Interviewer: The target is a hexapeptide repeat-containing transferase from Clostridium.

Target sequence: MKVISKIDNKFRYYLNKIRCSAFGKNSYIDKSVKVFFYKGLYLGDFVSIYYNNFIMNENGKISFGNNSHIAPGGYVNCNNSNIIIGNDVAIGPQCCLIAYSNYYKATKTGLDIHTVISGDIKIGSNVFIGSNVTILPGVSIADNCVIGAGSVVNKDICTSGVYAGSPVVKIKDLNI

Starting minibinder: MSELEAELPRRLARFMAKNAQLIAEIEANPPDSPETLKIYEQKFDAIEKEADEVIKLADKVRAEEAKEAGEKESN

Predicted complex (target, then binder):
């Protein structure tokens, strides 16, 4: 029913204005999005978090600059860590932003799988990230980058350009 | 914990409850005329005014938390 939908949309906008630490003008979080800690969520203006994103941010912060979005079906983990996303960033569907994860350690008696790895992720401004991209702990991505679909970003990307692959390599320069 | 920090959860819960009541009312008696639609919109306008007050409270709480964090780090 159209009346209920209108009221629900306004309710969610006000709810997010109240519960997020920052929630800018015309920003949107779909009702299907799971956020573990709303006080760790900072959205600028015109930010959209689309359907079925999971934001696991216990004791962690994630911030979005203006005009940025994360398309449906992503997994974001910044427990005990931070993710900073700049302005004009498009993050494609089913991406994984992993600033905190279970990890492994080789020992004399075998693998220990009960360790953790943590490192803040920073994505600059004017960045296009294709679908099914995985960004690993501690990675920084410079401004003016394109990350091809299906890539694994396992190291800093320090200069503008088009990058792709698992692991990523620079494919070409941008004339900017 | 400040009195503002304790008040915010209560005010937020009250705002959420009022919105849920309005939704339930509309589901039980769907609007079938411009007049009944206007009545529901007026009821939501009252809830919207309360939301503005809760937002102001949340802003005060956030400002208080930022001040306390700065004082704690400076020792």
């Amino acid at each position: 029913m159209k009346v209920i939908s209108k009221i629900d949309n306004k309710f969610r906008y006000y709810l997010n204005k109240i519960r997020c630490s920052a929630f800018g003008k015309n920003s949107y979080i779909d009702k299907s999005v799971k956020v573990f800690f709303y006080k760790g969520l900072y959205l600028g203006d015109f930010v959209s978090i689309y359907y079925n994103n999971f934001i696991m941010n216990e004791n962690g912060k994630i911030s979005f600059g203006n005009n940025s979005h994360i398309a449906p079906g992503g997994y974001v983990n910044c427990n005990n860590s931070n993710i900073i996303i700049g302005n004009d960033v498009a993050i494609g569907p089913q991406c994984c932003l992993i600033a905190y994860s279970n990890y492994y350690k080789a020992t004399k008696t075998g693998l220990d799988i009960h360790t953790v790895i943590s490192g803040d992720i920073k994505i600059g401004s004017n960045v296009f990230i294709g679908s099914n991209v995985t960004i690993l702990p501690g990675v920084s991505i410079a401004d003016n980058c394109v990350i091809g679909a299906g890539s694994v970003v396992n190291k800093d990307i320090c200069t503008s350009g088009v990058y792709a692959g698992s692991p990523v390599v620079k494919i070409k320069d941008l004339n900017i | 914990m400040s009195e503002l920090e304790a008040e915010l959860p209560r005010r937020l819960a009250r705002f959420m409850a009022k919105n849920a009541q309005l939704i339930a009312e509309i589901e039980a008696n769907p609007p079938d005329s411009p007049e009944t639609l206007k009545i529901y919109e007026q009821k939501f306008d009252a809830i919207e005014k309360e939301a503005d007050e809760v937002i102001k409270l949340a802003d005060k709480v956030r400002a208080e938390e930022a001040k306390e964090a700065g004082e704690k780090e400076s020792n």

Designer: Every structure, and the effect of every sequence change, is inferred from computer prediction rather than measured.

Interviewer: What does I23T/F44L do in the first round?

Designer: It is predicted to weaken binding. In the binder's first helix, Ile23 lies against the target's Ile4 and Ile7; in its second, Phe44 meets Ile7 and Lys10. Both replacements remove nonpolar surface, a plausible cost, but the variant has no reliable placement to show new contacts.

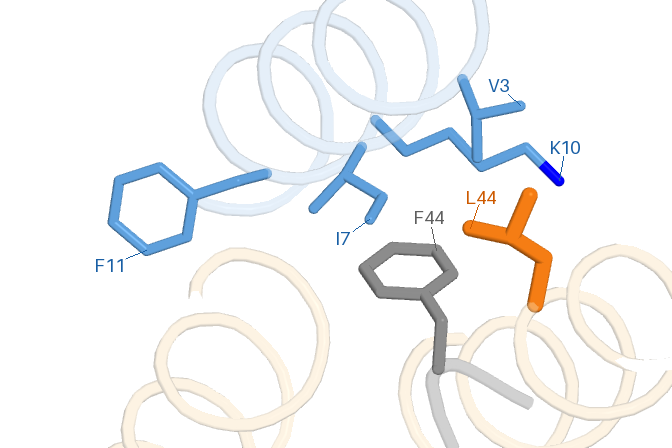
F44L near the target's Val3, Ile7, Lys10 and Phe11, with the old side chain gray, the new orange and target residues blue. Here and below, any dashes link polar atoms that lie close in one sampled model; the text follows the consensus of the predictions, so the two can differ.

Interviewer: And L12S, in the first helix?

Designer: The variant is a poorer predicted binder. The binder's Leu12 rests on the target's Ile18, which a small, polar serine probably cannot cover, though the new arrangement is uncertain.

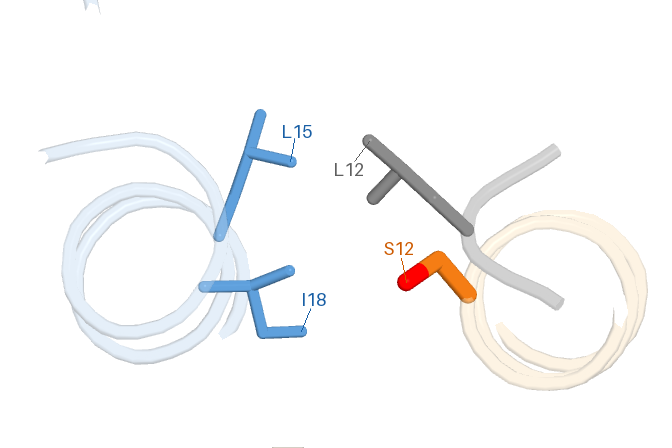
L12S with the target's Leu15 and Ile18.

Interviewer: How about M16L/A51V?

Designer: It is predicted to bind worse. The binder's Met16 touches the target's Phe11 and Leu15, while Ala51, in the second helix, sits against Tyr14. Valine may crowd that ring, or leucine may fit poorly; without a dependable model, neither can be singled out.

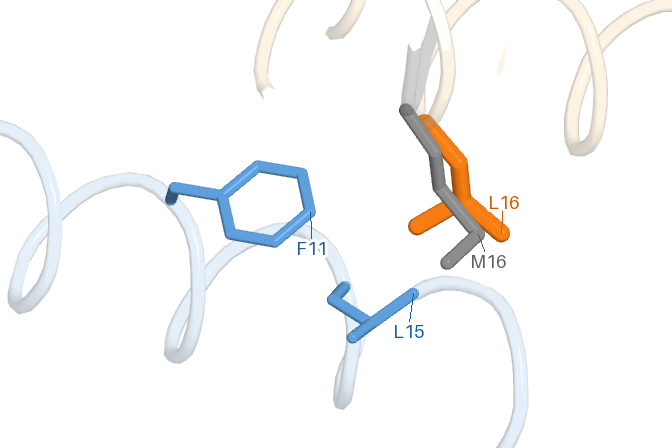
M16L with the target's Phe11 and Leu15.

Interviewer: What comes of M16V/I23M?

Designer: This is expected to be a stronger binder, and becomes the parent sequence. The binder's Val16 keeps the target's Phe11 but gives up Leu15, while Met23 meets Ile4 and Ile7 as isoleucine did. Flexible methionine may fit them better, but the contacts don't explain the gain or divide the credit.

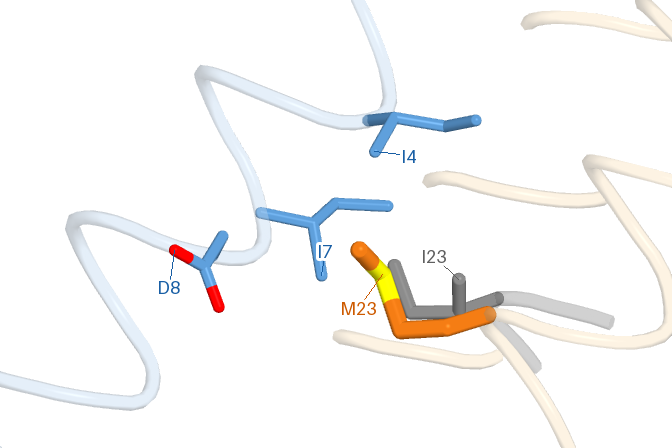
I23M with the target's Ile4, Ile7 and Asp8.

Interviewer: Next is P34D/I39E, in the second helix.

Designer: That is predicted to bind far more weakly, with no trustworthy placement. Neither original residue touches the target consistently, so contacts offer no explanation. Exchanging proline and isoleucine for acids might disturb the binder's own fold.

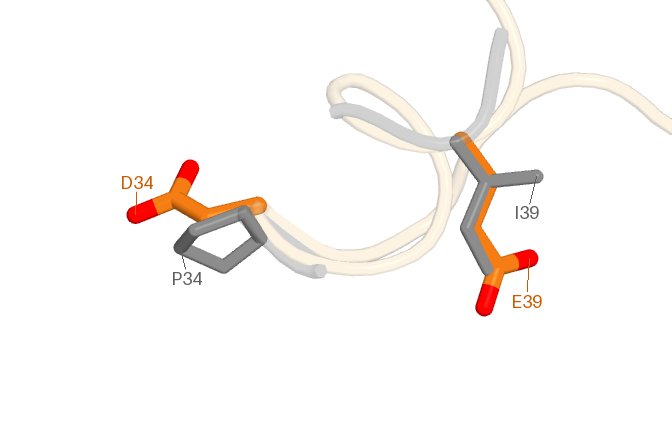
P34D/I39E, with no target residue close enough to draw.

Interviewer: And F44M/E48A?

Designer: It is a much poorer predicted binder. In the parent sequence, Phe44 covers the target's Ile7, Lys10 and Phe11, and Glu48, a turn along, lies against Tyr14 and hydrogen-bonds to it. Methionine lacks the flat ring and alanine cannot make that bond. Either could matter, and the resulting complex is uncertain.

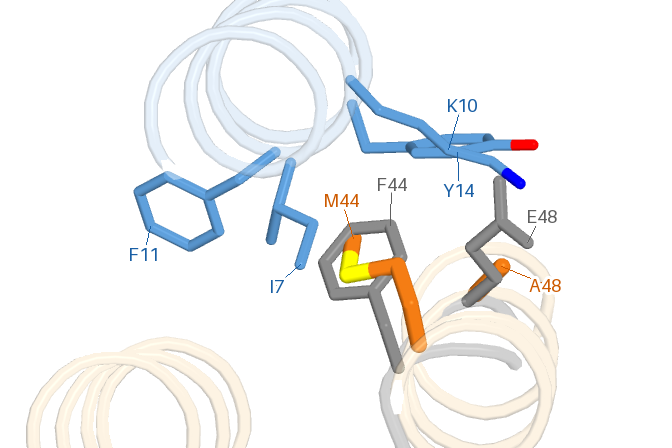
F44M/E48A with the target's Ile7, Lys10, Phe11 and Tyr14.

Interviewer: What about I26V/F44Y?

Designer: The pair is predicted to weaken binding sharply, leaving no credible pose. The binder's Ile26, late in the first helix, touches the target's Ile4, and valine has less reach. Tyrosine keeps the ring at 44 but may push a hydroxyl into largely nonpolar surroundings. Their effects cannot be separated.

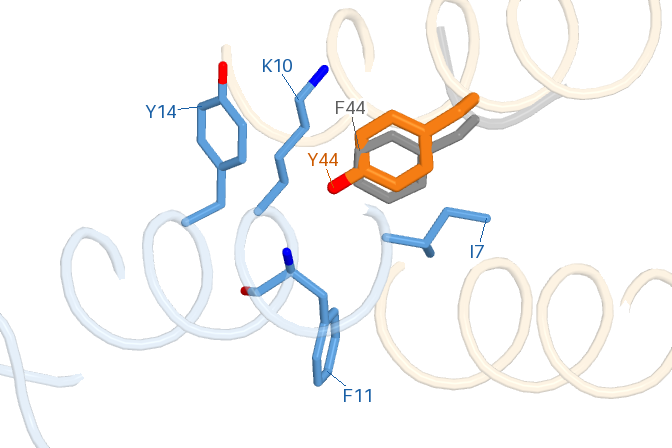
F44Y with the target's Ile7, Lys10, Phe11 and Tyr14.

Interviewer: How does N19S/I26Y fare?

Designer: It is expected to be a far weaker binder. The binder's Asn19, midway along the first helix, leans on the target's Phe11, which serine may not reach. Tyrosine may be too bulky for Ile26's place beside Ile4. Both are guesses, since the variant cannot be placed reliably.

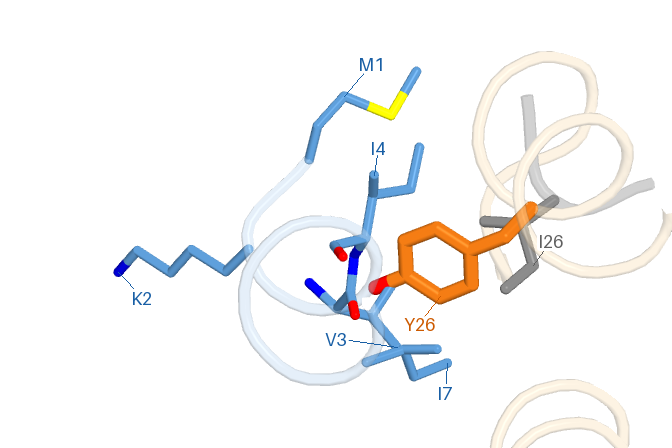
I26Y, laid onto the earlier design's pose, with the target's Met1, Lys2, Val3, Ile4 and Ile7.

Interviewer: And L37D, early in the second helix?

Designer: It is predicted to bind far more tightly, and is carried forward. The binder's Asp37 touches the target's Val3 just as leucine did, and Glu41 gains contact with the target's Lys6. An acid may suit this lysine-rich stretch of the target, or steady the start of its own helix, although no salt bridge from Asp37 appears.

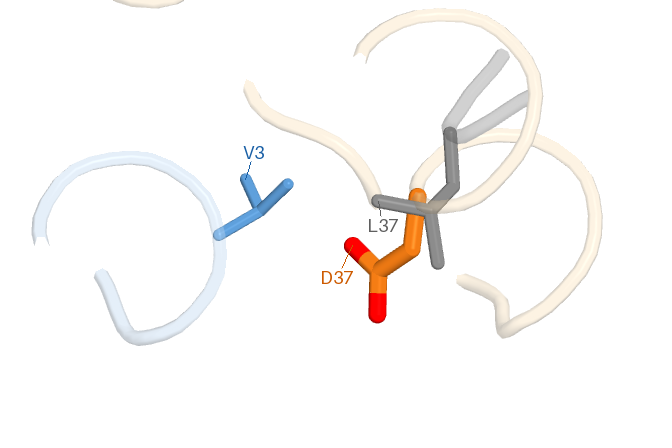
L37D with the target's Val3.

Interviewer: What follows from D37Y/R62H?

Designer: The variant is predicted to bind much worse and has no convincing pose. Tyrosine removes the acid beside the target's Val3. Late in the binder's second helix, Arg62 touches the target's Ser21 and hydrogen-bonds to the backbone of Lys17, Ile18 and Cys20, which the shorter histidine probably cannot match. Either loss could be responsible.

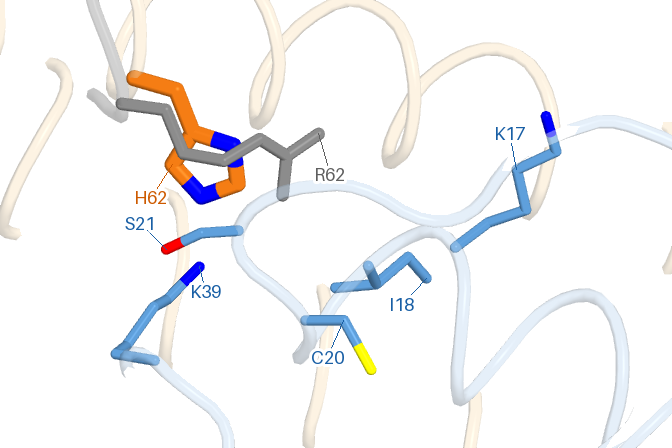
R62H with the target's Lys17, Ile18, Cys20, Ser21 and Lys39.

Interviewer: And Y40M/E48M, both in the second helix?

Designer: This is a far poorer predicted binder. The binder's Tyr40 grazes the target's Val3 and Ile7, whereas methionine brushes only Ile7. Met48 still lies against Tyr14 but loses the hydrogen bond, and the binder's Leu22 loses contact with Ile7. That bond may matter, as with E48A, but neither round isolates it.

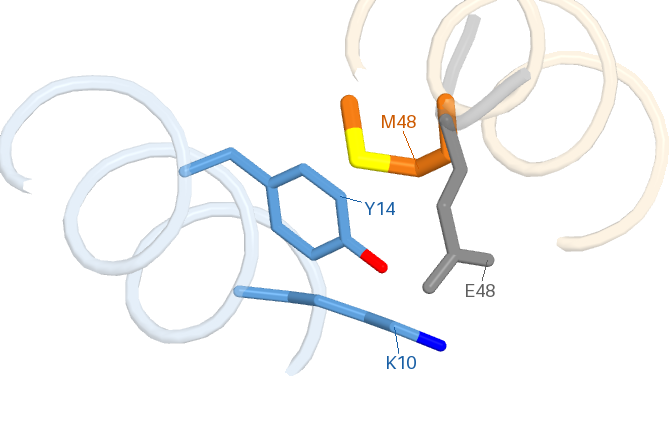
E48M with the target's Lys10 and Tyr14.

Interviewer: What does F15W/V54L do?

Designer: It is predicted to strengthen binding, and becomes the parent sequence. In the binder's first helix, Trp15 keeps phenylalanine's contacts with the target's Phe11, Tyr14 and Ile18 and adds Leu15. In the second, Leu54 meets Ile18 as valine did. The binder's Glu41 stops packing against Lys6, and Ile55 against Tyr14. Larger nonpolar side chains may fill this patch better, though neither earns the credit alone.

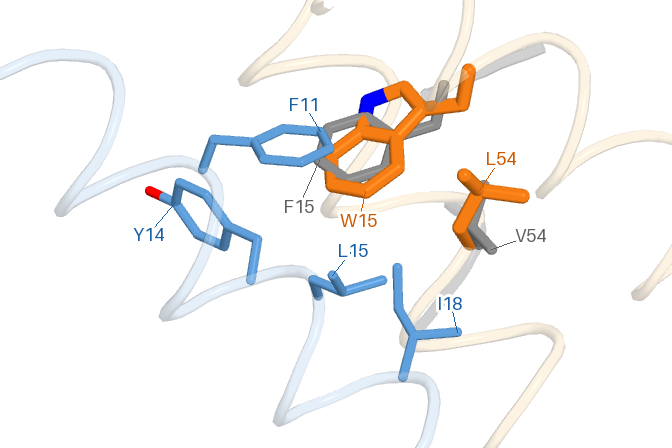
F15W/V54L with the target's Phe11, Tyr14, Leu15 and Ile18.

Interviewer: How about E27K, late in the first helix?

Designer: Predicted binding is about the same, so the parent sequence stays. The binder's Glu27 only skims the target's Ile4, while lysine rests against it. That contact is probably too peripheral to matter.

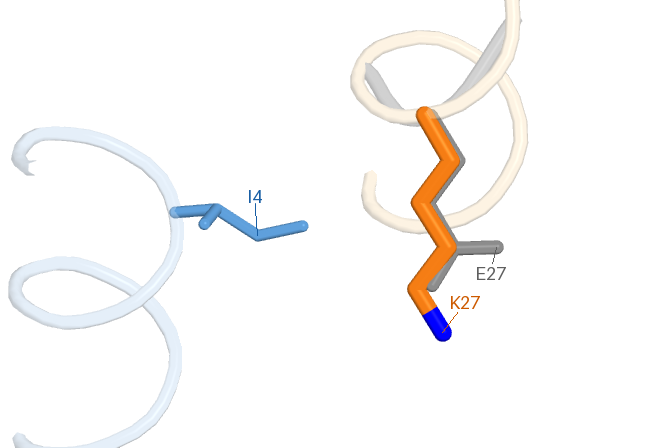
E27K with the target's Ile4.

Interviewer: And Q42K, in the second helix?

Designer: It is predicted to bind about as well, and is not kept. Neither glutamine nor lysine makes lasting contact with the target, and both suit an exposed helix surface.

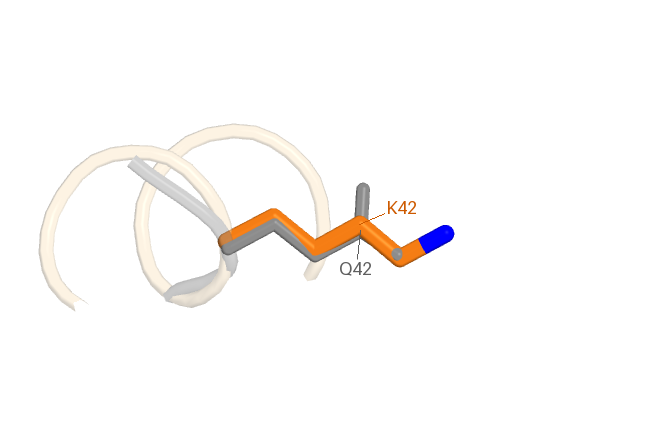
Q42K, with no target residue close enough to draw.

Interviewer: What happens with E27K/D52F?

Designer: Expected binding is essentially unchanged, and the parent sequence stands. The binder's Lys27 again meets the target's Ile4. In the second helix, Phe52 settles against Tyr14, which aspartate hardly reached, and Phe44 gains contact with that ring too. More contact evidently need not improve the prediction.

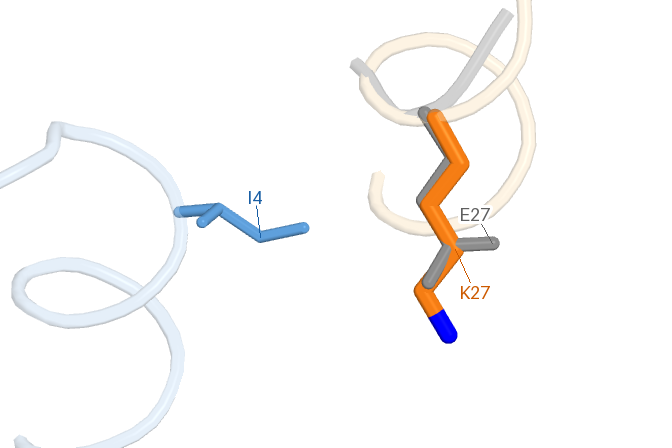
E27K with the target's Ile4.

Interviewer: And L8T/L54Y?

Designer: The variant is expected to be a much weaker binder, with no dependable placement. The binder's Leu8, early in the first helix, just brushes the target's Ile18, while Leu54 sits against it. Tyrosine may overfill a space that takes valine or leucine, or threonine may destabilize the first helix.

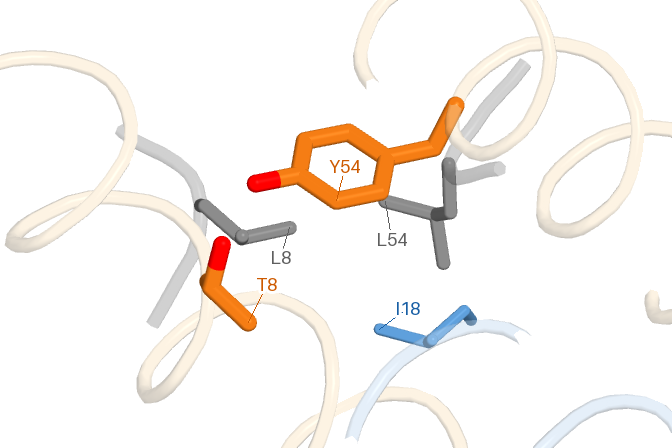
L8T/L54Y with the target's Ile18.

Interviewer: Which design comes out best overall?

Designer: The one carrying F15W/M16V/I23M/L37D/V54L, which is predicted to bind far better than the starting design and has a confidently modelled interface.

Its sequence is: MSELEAELPRRLARWVAKNAQLMAEIEANPPDSPETDKIYEQKFDAIEKEADELIKLADKVRAEEAKEAGEKESN

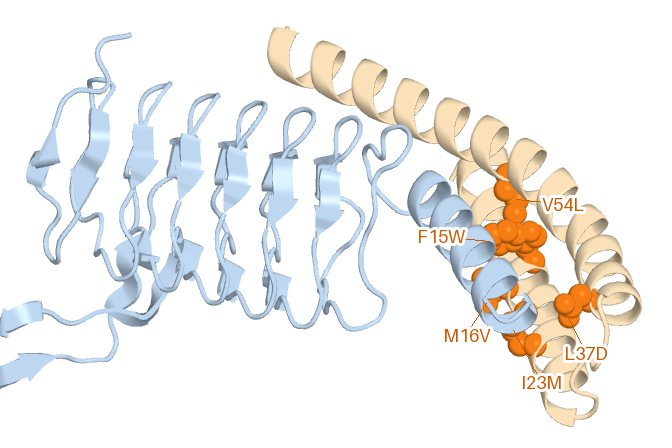
The final complex, with the target pale blue, the binder pale orange and side chains that differ from the start as orange spheres.

Interviewer: What does this target want from a binder?

Designer: The predictions favor nonpolar cover along the target's helical surface, supplied by both binder helices. Trp15 spans the target's Phe11, Tyr14, Leu15 and Ile18, with Val16 and Asn19 also on Phe11. Leu12, Leu54, Ile55 and Ala58 surround Ile18, and small Ala51 fits against Tyr14. Met23 and Ile26 cover Ile4, while Leu22 and the ring of Phe44 cover Ile7.

They also favor well-placed polar groups: the binder's Asp37 beside the target's Val3, Glu48 hydrogen-bonding to Tyr14, and Arg62 reaching the backbone around Ile18. In the final model, the binder's Glu41 and Glu65 form salt bridges with the target's Lys6 and Lys39.

The clearest thing to avoid is a small polar residue at binder position 12. Replacing Phe44, Glu48 or Arg62, putting tyrosine at 26, 37 or 54, and adding acids at 34 and 39 also look unfavorable, though that evidence comes only from paired replacements. The changes tried at 27, 42 and 52 bring no predicted gain.